The site considered here, on arsenate reductase from Aliicoccus persicus, poses a mixed chemical problem. A helix and its adjoining loop, both carrying acidic side chains, lie beside a largely hydrophobic strand. A binder must accommodate the charges, cover the nonpolar surface and find partners for exposed backbone groups. All structures and outcomes below are computed predictions, untested by experiment.

Target sequence: MVKIYGYKKCSTCMKAKKFLSENNKDVTFIDMVEDRLDKDTISDVIAQSGEDIDSFFNTRGKKFKELELKDKLPAMSDDEKLDVLASDGMLIKRPITVSRDAVVIGFNENTYRETFKL

Starting nanobody sequence: QVQLVESGGGLVQAGGSLRLSCAASESTLSSYVMGWFRQAPGPEREFVATINSKGSSAYYRNSVKGRFTISRDNAKNTVYLQMNNMKPEDTAVYYCAAKKPGPYGEDFAWEYWGQGTQVTVSS

Co-folded model of the target and the binder:
């Protein structure tokens, strides 16, 4: 059982879903742009990853640039960063794939094969 | 290869405190992101807390925020979980785990796991 947090209009997210489904994984797809994630869910995914919260920002995205977050993030607390991520799913890197033992940011076939033992 | 051994589990009354320790065999514990996970009677292991390799950032499952504190002593190759104001739902086998840092590396999975230590919270 794996969960994919993504956006149904994101081609990379849909490629990730298709790849895992074709490799016999039971996939639950969660559209975090259309069905905005609450702050607690985002916090749990980041905590489970063991990675820095900054790694989860979609820094190449239009919304990230509009909010001028490149210059603002260094001065923000983790709680403030969570509020920003919760405000708009377009600010979150996608896809994010979550299993019992791993949180994978982005889609890469080799990474998925190694991580999920495909 | 990293070997992880948990200790400090036991029986505690609700509202009480326990401190778990996780000793690592590797002198370079500072090279790893460390975490505590737990498995209650029932289906699924869940994360509890994680701490980056330097000990400068820690993250918690929402249900334990404000009650649990993860810390590390890299000189002693040890990671701790201080559990305060414990509740019956905290009853589980607690596991220490390690992974290499950074989402840019080859490993996104928690690679090394201890054998677990039982924590039981009576009502």
């Amino acid at each position: 059982m794996v969960k994919i947090y993504g956006y149904k209009k994101c081609s990379t997210c849909m490629k990730a879903k298709k790849f895992l489904s074709e490799n016999n994984k039971d996939v639950t797809f969660i559209d975090m742009v259309e069905d905005r994630l609450d702050k607690d869910t985002i916090s749990d995914v980041i905590a489970q990853s063991g990675e820095d919260i900054d790694s989860f920002f979609n820094t190449r995205g239009k919304k990230f640039k509009e909010l001028e977050l490149k210059d603002k993030l260094p001065a923000m607390s983790d709680d403030e960063k969570l509020d920003v991520l919760a405000s708009d799913g377009m600010l979150i890197k996608r896809p994010i794939t979550v299993s019992r033992d791993a949180v994978v940011i982005g889609f890469n076939e080799n990474t998925y094969r190694e991580t999920f033992k495909l | 290869q990293v070997q992880l051994v948990e200790s400090g589990g036991g029986l505690v009354q609700a509202g009480g405190s326990l401190r778990l320790s996780c000793a690592a065999s590797e002198s370079t514990l500072s090279s790893y992101v460390m975490g505590w996970f737990r498995q209650a009677p029932g289906p699924e292991r869940e994360f509890v807390a994680t701490i980056n390799s330097k000990g400068s950032s820690a993250y918690y499952r929402n249900s334990v925020k404000g009650r649990f504190t993860i810390s590390r002593d890299n000189a002693k190759n040890t990671v701790y979980l201080q559990m305060n104001n414990m509740k019956p739902e905290d009853t589980a086998v607690y596991y220490c785990a390690a992974k290499k840092p950074g989402p840019y590396g080859e490993d996104f999975a928690w690679e090394y796991w201890g054998q677990g230590t039982q924590v039981t919270v009576s009502s």

Residues are numbered sequentially along each chain, without an antibody numbering scheme. The nanobody's framework and CDR2 face the target's D40–G50 segment, while its CDR3 reaches target E51 and the D101–V104 stretch. Each candidate is made from the current lead, initially the starting design, and its changes are retained only if it is predicted to bind better.

## Candidate 1: T50I and A109E

The binder with T50I and A109E is predicted to be a much weaker hit than the current lead. Binder T50, in CDR2, hydrogen-bonds to the backbone of target A47 and rests against G50, while binder A109, in CDR3, only grazes target D101 and A102. The candidate cannot be placed reliably. Isoleucine lacks the hydroxyl and glutamate brings negative charge toward D101, so either could be responsible.

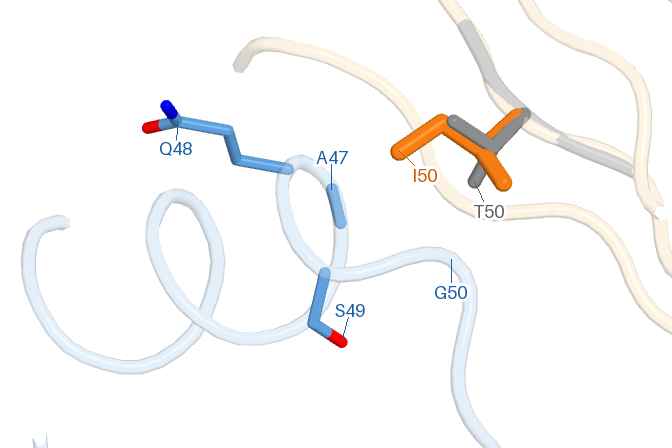
T50I, laid onto the earlier design's pose near target A47, Q48, S49 and G50, with the old side chain gray, the new one orange and target residues blue. In every panel, a dashed line is a polar contact in that particular model; the description keeps to bonds found in a majority of the models.

## Candidate 2: F108D

The predicted effect of F108D on binding, judged against the current lead, is a reduction. This CDR3 phenylalanine lies against target V103, V104 and T111, and with aspartate no dependable pose emerges. A small charged group is presumably a poor cover for this mostly nonpolar patch.

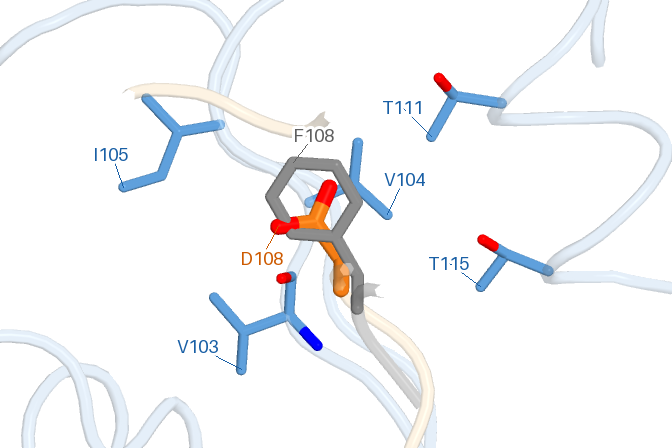
F108D with target V103, V104, I105, T111 and T115.

## Candidate 3: K99V

With K99V, the modelled complex seems more loosely bound than that of the current lead. Binder K99, at the base of CDR3, forms a salt bridge with target E51. Valine has neither the reach nor the charge to do so, which may explain why the binding mode becomes uncertain.

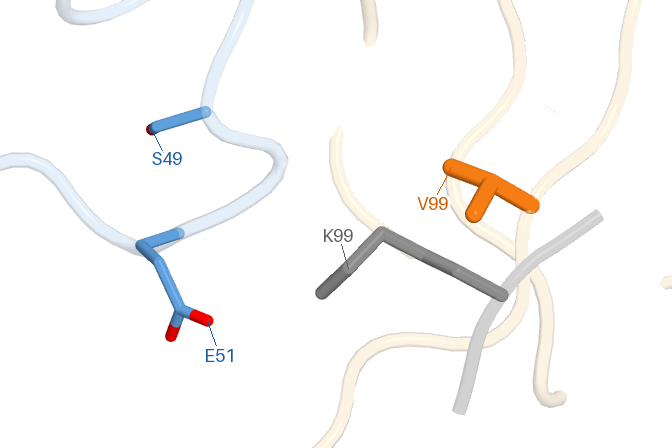
K99V with target S49 and E51.

## Candidate 4: A109L

A109L is predicted to enhance binding relative to the current lead. Where alanine scarcely reaches the target, leucine packs against D101, and binder W110 and W113 now do so too. The longer side chain appears to complete a nonpolar cluster around this loop residue. A109L is carried forward.

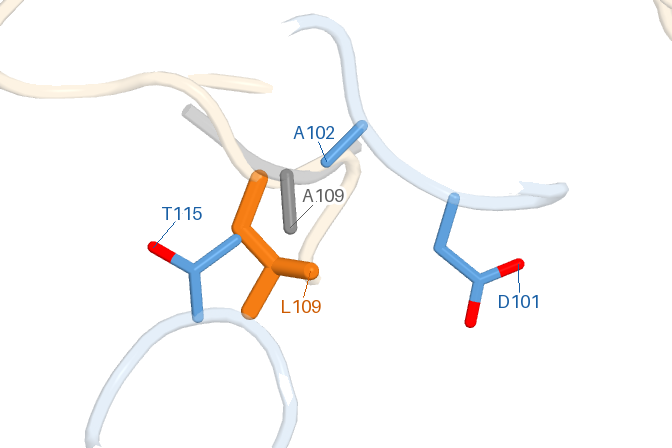
A109L with target D101, A102 and T115.

## Candidate 5: K99R

The K99R variant, built from the current lead, is computed to be much the weaker binder. Arginine keeps the charge that pairs lysine with target E51, yet the model finds no convincing arrangement. Charge alone is evidently insufficient, and the bulkier guanidinium group may not fit the loop as it stands.

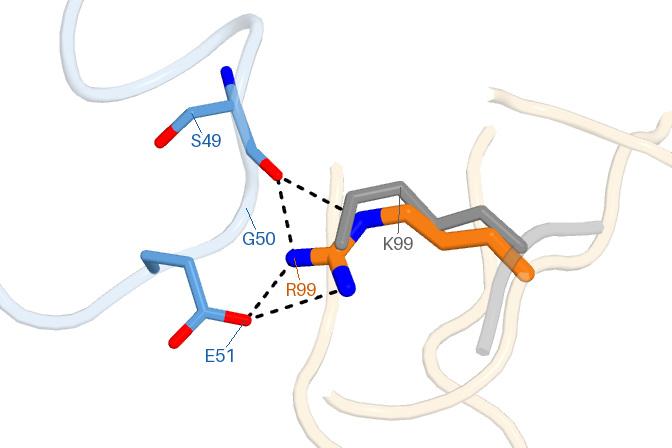
K99R with target S49, G50 and E51.

## Candidate 6: F108L

The binder with F108L is predicted to be a far weaker hit than the current lead. The binder's ring covers target V103, V104, I105 and T111, whereas the leucine variant has no well-defined pose. Since leucine is also hydrophobic, the size or flat shape of phenylalanine probably matters.

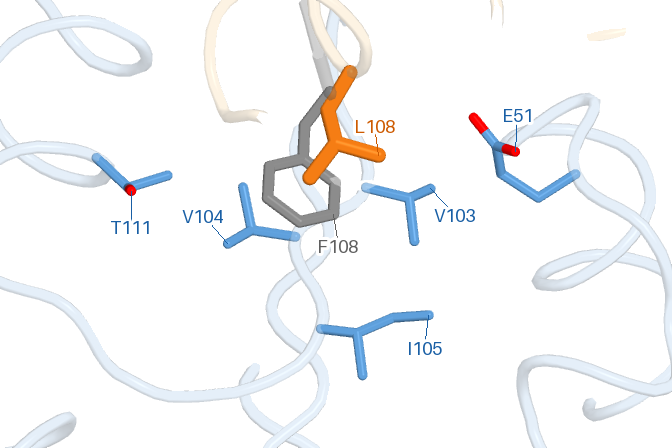
F108L with target E51, V103, V104, I105 and T111.

## Candidate 7: L109Y

The computed effect of L109Y, judged against the current lead, is a large reduction in binding. Binder L109 fits against target D101, but with tyrosine the complex is not confidently modelled. A space that accepts leucine may be too confined for a rigid ring and its hydroxyl.

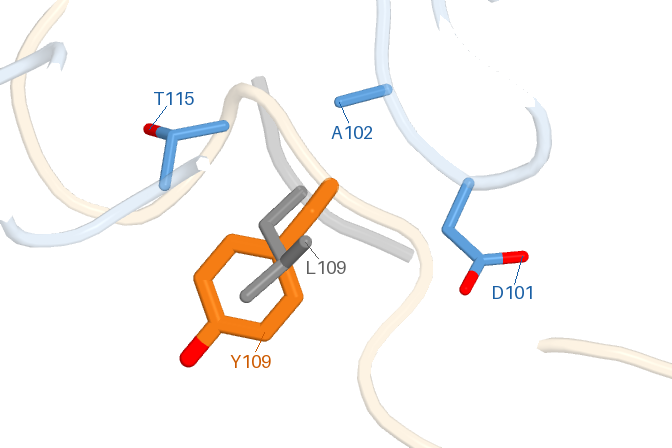
L109Y with target D101, A102 and T115.

## Candidate 8: K99S, F108I and L109V

With K99S, F108I and L109V, the predicted complex seems much more loosely bound than that of the current lead. The original side chains pair with target E51, cover the strand and press on D101, respectively. Every replacement is smaller, and no reliable pose remains, so the loss cannot be apportioned.

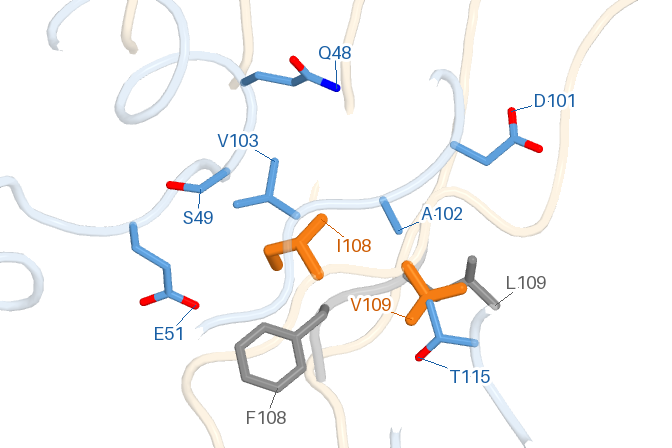
F108I and L109V with target Q48, S49, E51, D101, A102, V103 and T115.

## Candidate 9: K99R and E106L

Together, K99R and E106L are predicted to reduce binding sharply relative to the current lead. Binder K99 supplies the salt bridge to target E51, while E106, also in CDR3, has no lasting contact. The candidate's position on the target is unresolved, as with K99R alone, so adding leucine does not by itself compensate.

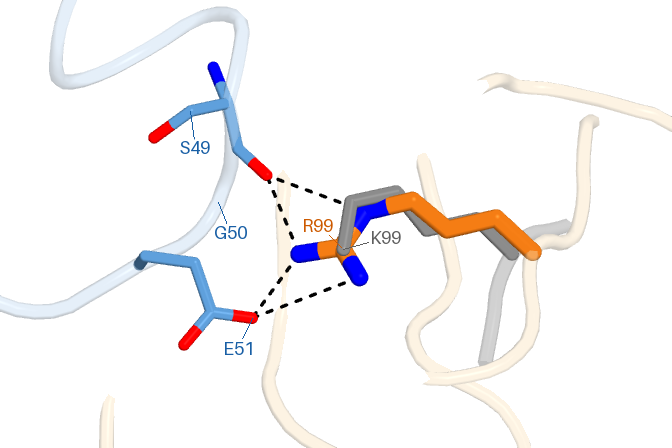
K99R with target S49, G50 and E51.

## Candidate 10: G102Y and P103L

Built from the current lead, the variant with G102Y and P103L is predicted to be by far the weaker binder. In CDR3, the backbone of G102 hydrogen-bonds to target E51, and P103 brushes target E51 and S55. No trustworthy pose survives. Glycine permits unusual backbone angles and proline restricts them, so replacing both may reshape the loop.

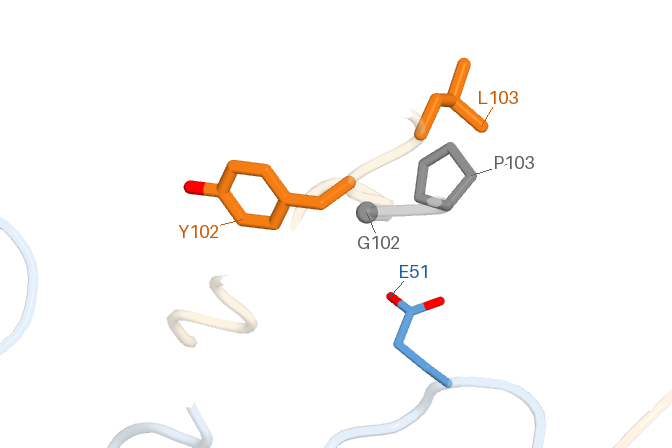
G102Y and P103L with target E51.

## Candidate 11: W110Y

The binder with W110Y is predicted to be a weaker hit than the current lead. At this CDR3 position, tyrosine preserves the hydrogen bonds to the backbones of target Q48 and D101 but loses tryptophan's packing on D101. New contacts from binder T50 to target Q48, and from binder Y59 to target G50, do not make up the difference. The broader indole ring appears to matter beyond its hydrogen bonding.

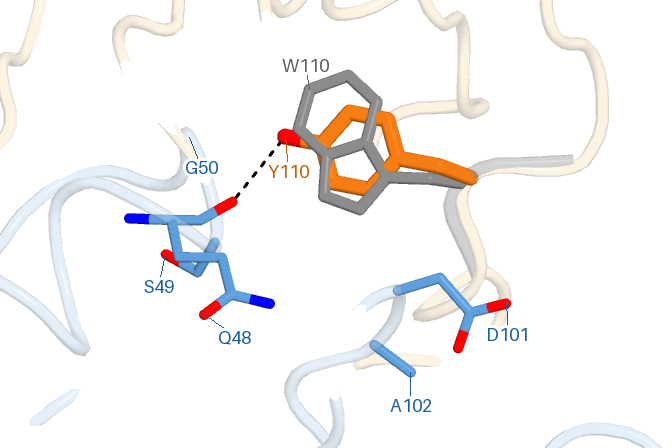
W110Y with target Q48, S49, G50, D101 and A102.

## Candidate 12: K99R, E106L and D107V

The predicted effect of K99R, E106L and D107V, judged against the current lead, is an improvement in binding. Binder R99 keeps the salt bridge to target E51, packs against it and adds a hydrogen bond to the S49 backbone. Binder L106, replacing a glutamate without stable contacts, rests on target I105 and pairs with it backbone to backbone. Binder V107 lies on target V104, whereas the aspartate only skimmed E51.

Neighbouring contacts also shift. Binder F108 leaves target V104 and T111 and gains S49 and E51. Binder Y59 also reaches E51, while binder G102 loses its hydrogen bond there.

Only D107V separates this design from candidate 9, so it is decisive in this combination. Removing an acid near target E51 and offering a nonpolar group to the strand plausibly lets CDR3 settle in a way that accommodates arginine. All three changes are carried forward.

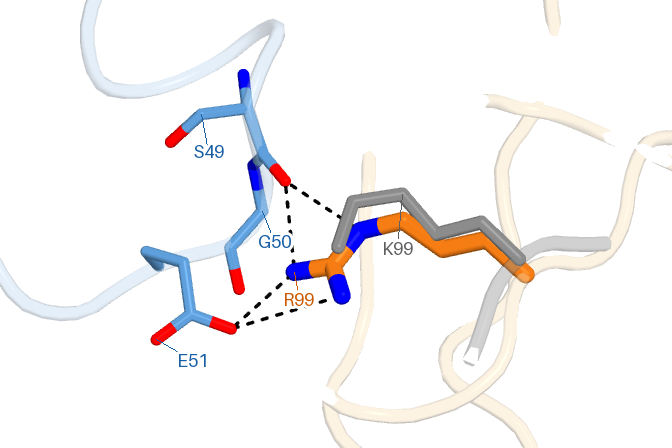
K99R with target S49, G50 and E51.

## Candidate 13: R99K

With R99K, the modelled complex seems far more loosely bound than that of the current lead. Lysine retains the salt bridge to target E51, but not the packing against it or the hydrogen bond to S49. Binder T50, Y59 and K65 also lose contacts with target G50, E51 and S43, respectively. The preference seen in candidate 5 is reversed, suggesting that the better cation depends on the rest of the loop.

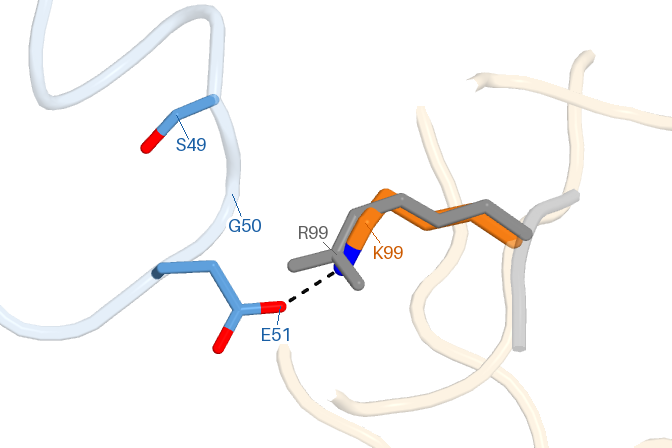
R99K with target S49, G50 and E51.

## Candidate 14: R99K, G105L and V107S

R99K, G105L and V107S are together predicted to weaken binding greatly relative to the current lead. Binder R99 engages target S49 and E51, binder G105 lightly meets target I105, and binder V107 covers target V104. The candidate has no credible placement. Because R99K is already costly alone, little can be concluded about the other two changes.

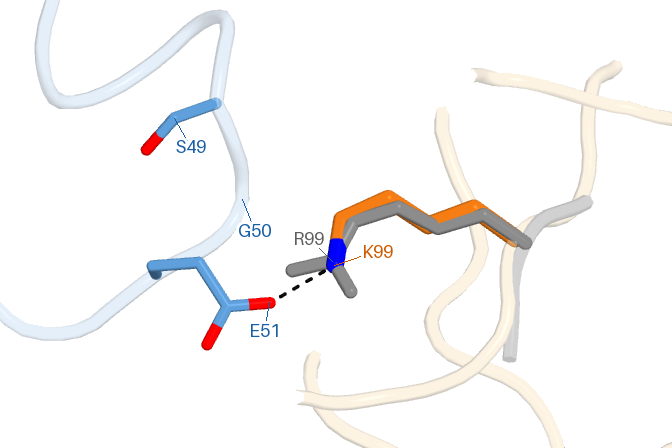
R99K with target S49, G50 and E51.

## Candidate 15: T50S

The T50S variant of the current lead is computed to be much the weaker binder. Threonine hydrogen-bonds to the backbone of target A47 and packs on G50, while serine hardly reaches either. In the framework, binder F47 loses its packing on target D44. Binder N62 gives up hydrogen bonds to D44 and the D40 backbone, gaining one to the D40 side chain. Threonine's methyl group probably both fills space and orients the hydroxyl.

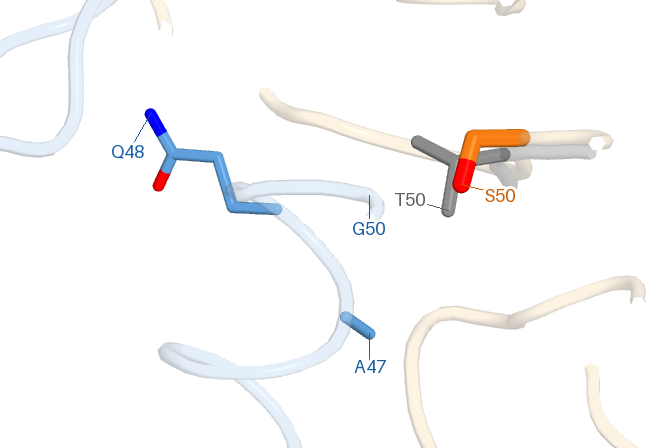
T50S with target A47, Q48 and G50.

## Candidate 16: L106M, F108G and W110S

The binder with L106M, F108G and W110S is predicted to be a far weaker hit than the current lead. The original residues pack on target I105, V103 and D101, respectively, and each forms a backbone hydrogen bond with the same partner. The model cannot settle on a pose for the variant. Losing both aromatic rings is a likely cause, although the changes are not separated.

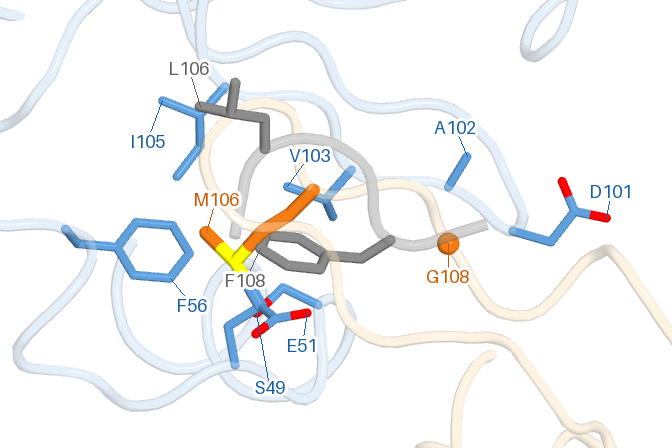
L106M and F108G with target S49, E51, F56, D101, A102, V103 and I105.

## Candidate 17: G102S and Y104E

The predicted effect of G102S and Y104E, judged against the current lead, is a large improvement in binding. Binder G102 only just meets target E51, and Y104 has no persistent contact. Neither replacement holds a steady contact, so the interface does not explain the gain. An influence on CDR3 conformation is possible, but neither change can be credited alone. Both are carried forward.

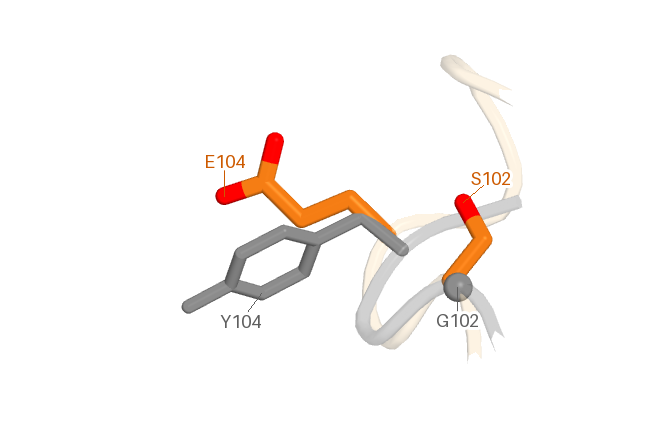
G102S and Y104E, with no target residue close enough to be drawn.

## Candidate 18: R99L, F108I and L109F

With R99L, F108I and L109F, the computed complex seems much more loosely bound than that of the current lead. The changes remove the cation paired with target E51, take away the ring spanning target S49, E51, V103 and I105, and enlarge the side chain against D101. No secure pose is found, and any of the three could contribute.

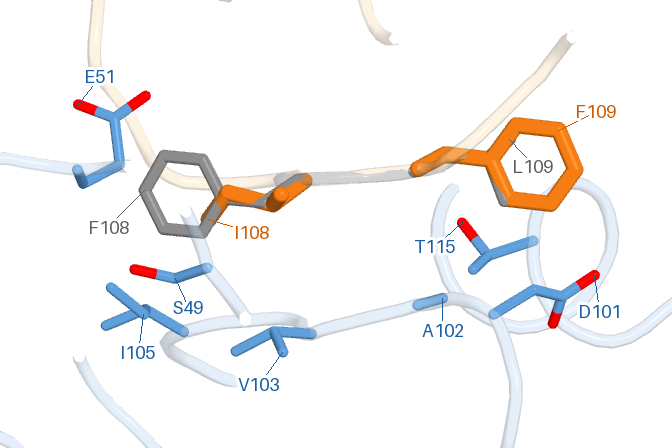
F108I and L109F with target S49, E51, D101, A102, V103, I105 and T115.

## The resulting design and the requirements of the site

The best design is candidate 17, which combines K99R, G102S, Y104E, E106L, D107V and A109L. It is predicted to bind far better than the starting nanobody, and its interface is modelled with confidence.

Final sequence: QVQLVESGGGLVQAGGSLRLSCAASESTLSSYVMGWFRQAPGPEREFVATINSKGSSAYYRNSVKGRFTISRDNAKNTVYLQMNNMKPEDTAVYYCAARKPSPEGLVFLWEYWGQGTQVTVSS

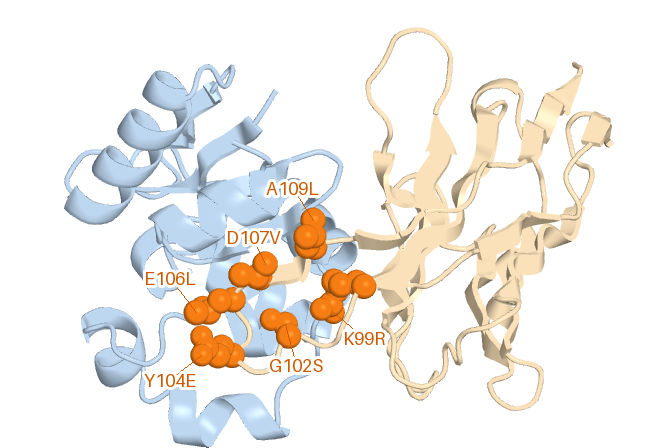
The whole final complex, with the target pale blue, the binder pale orange and side chains that differ from the start as orange spheres.

The predictions favor a hydrophobic run in CDR3 along the target's D101–I105 stretch, secured by backbone hydrogen bonds. Binder L106 and V107 cover target I105 and V104, while positions 108, 109 and 110 do best with phenylalanine, leucine and tryptophan. Target E51 calls for a long cation at binder position 99: arginine when L106 and V107 are present, lysine in the earlier loop. Serine at binder 102 and glutamate at 104 are favored as a pair, for reasons the contacts leave open.

Against the target's helix and loop, the predictions favor threonine at binder position 50. It is supported by binder F47, Y59 and N62, while binder R45 forms a salt bridge with target D101, although these four positions are not varied here.

The predictions disfavor neutral residues at binder position 99, loss of the ring at 108, aromatic bulk at 109 and a smaller ring at 110. Even conservative changes such as T50S can be costly, which suggests that this target asks for a close match of shape as well as chemistry.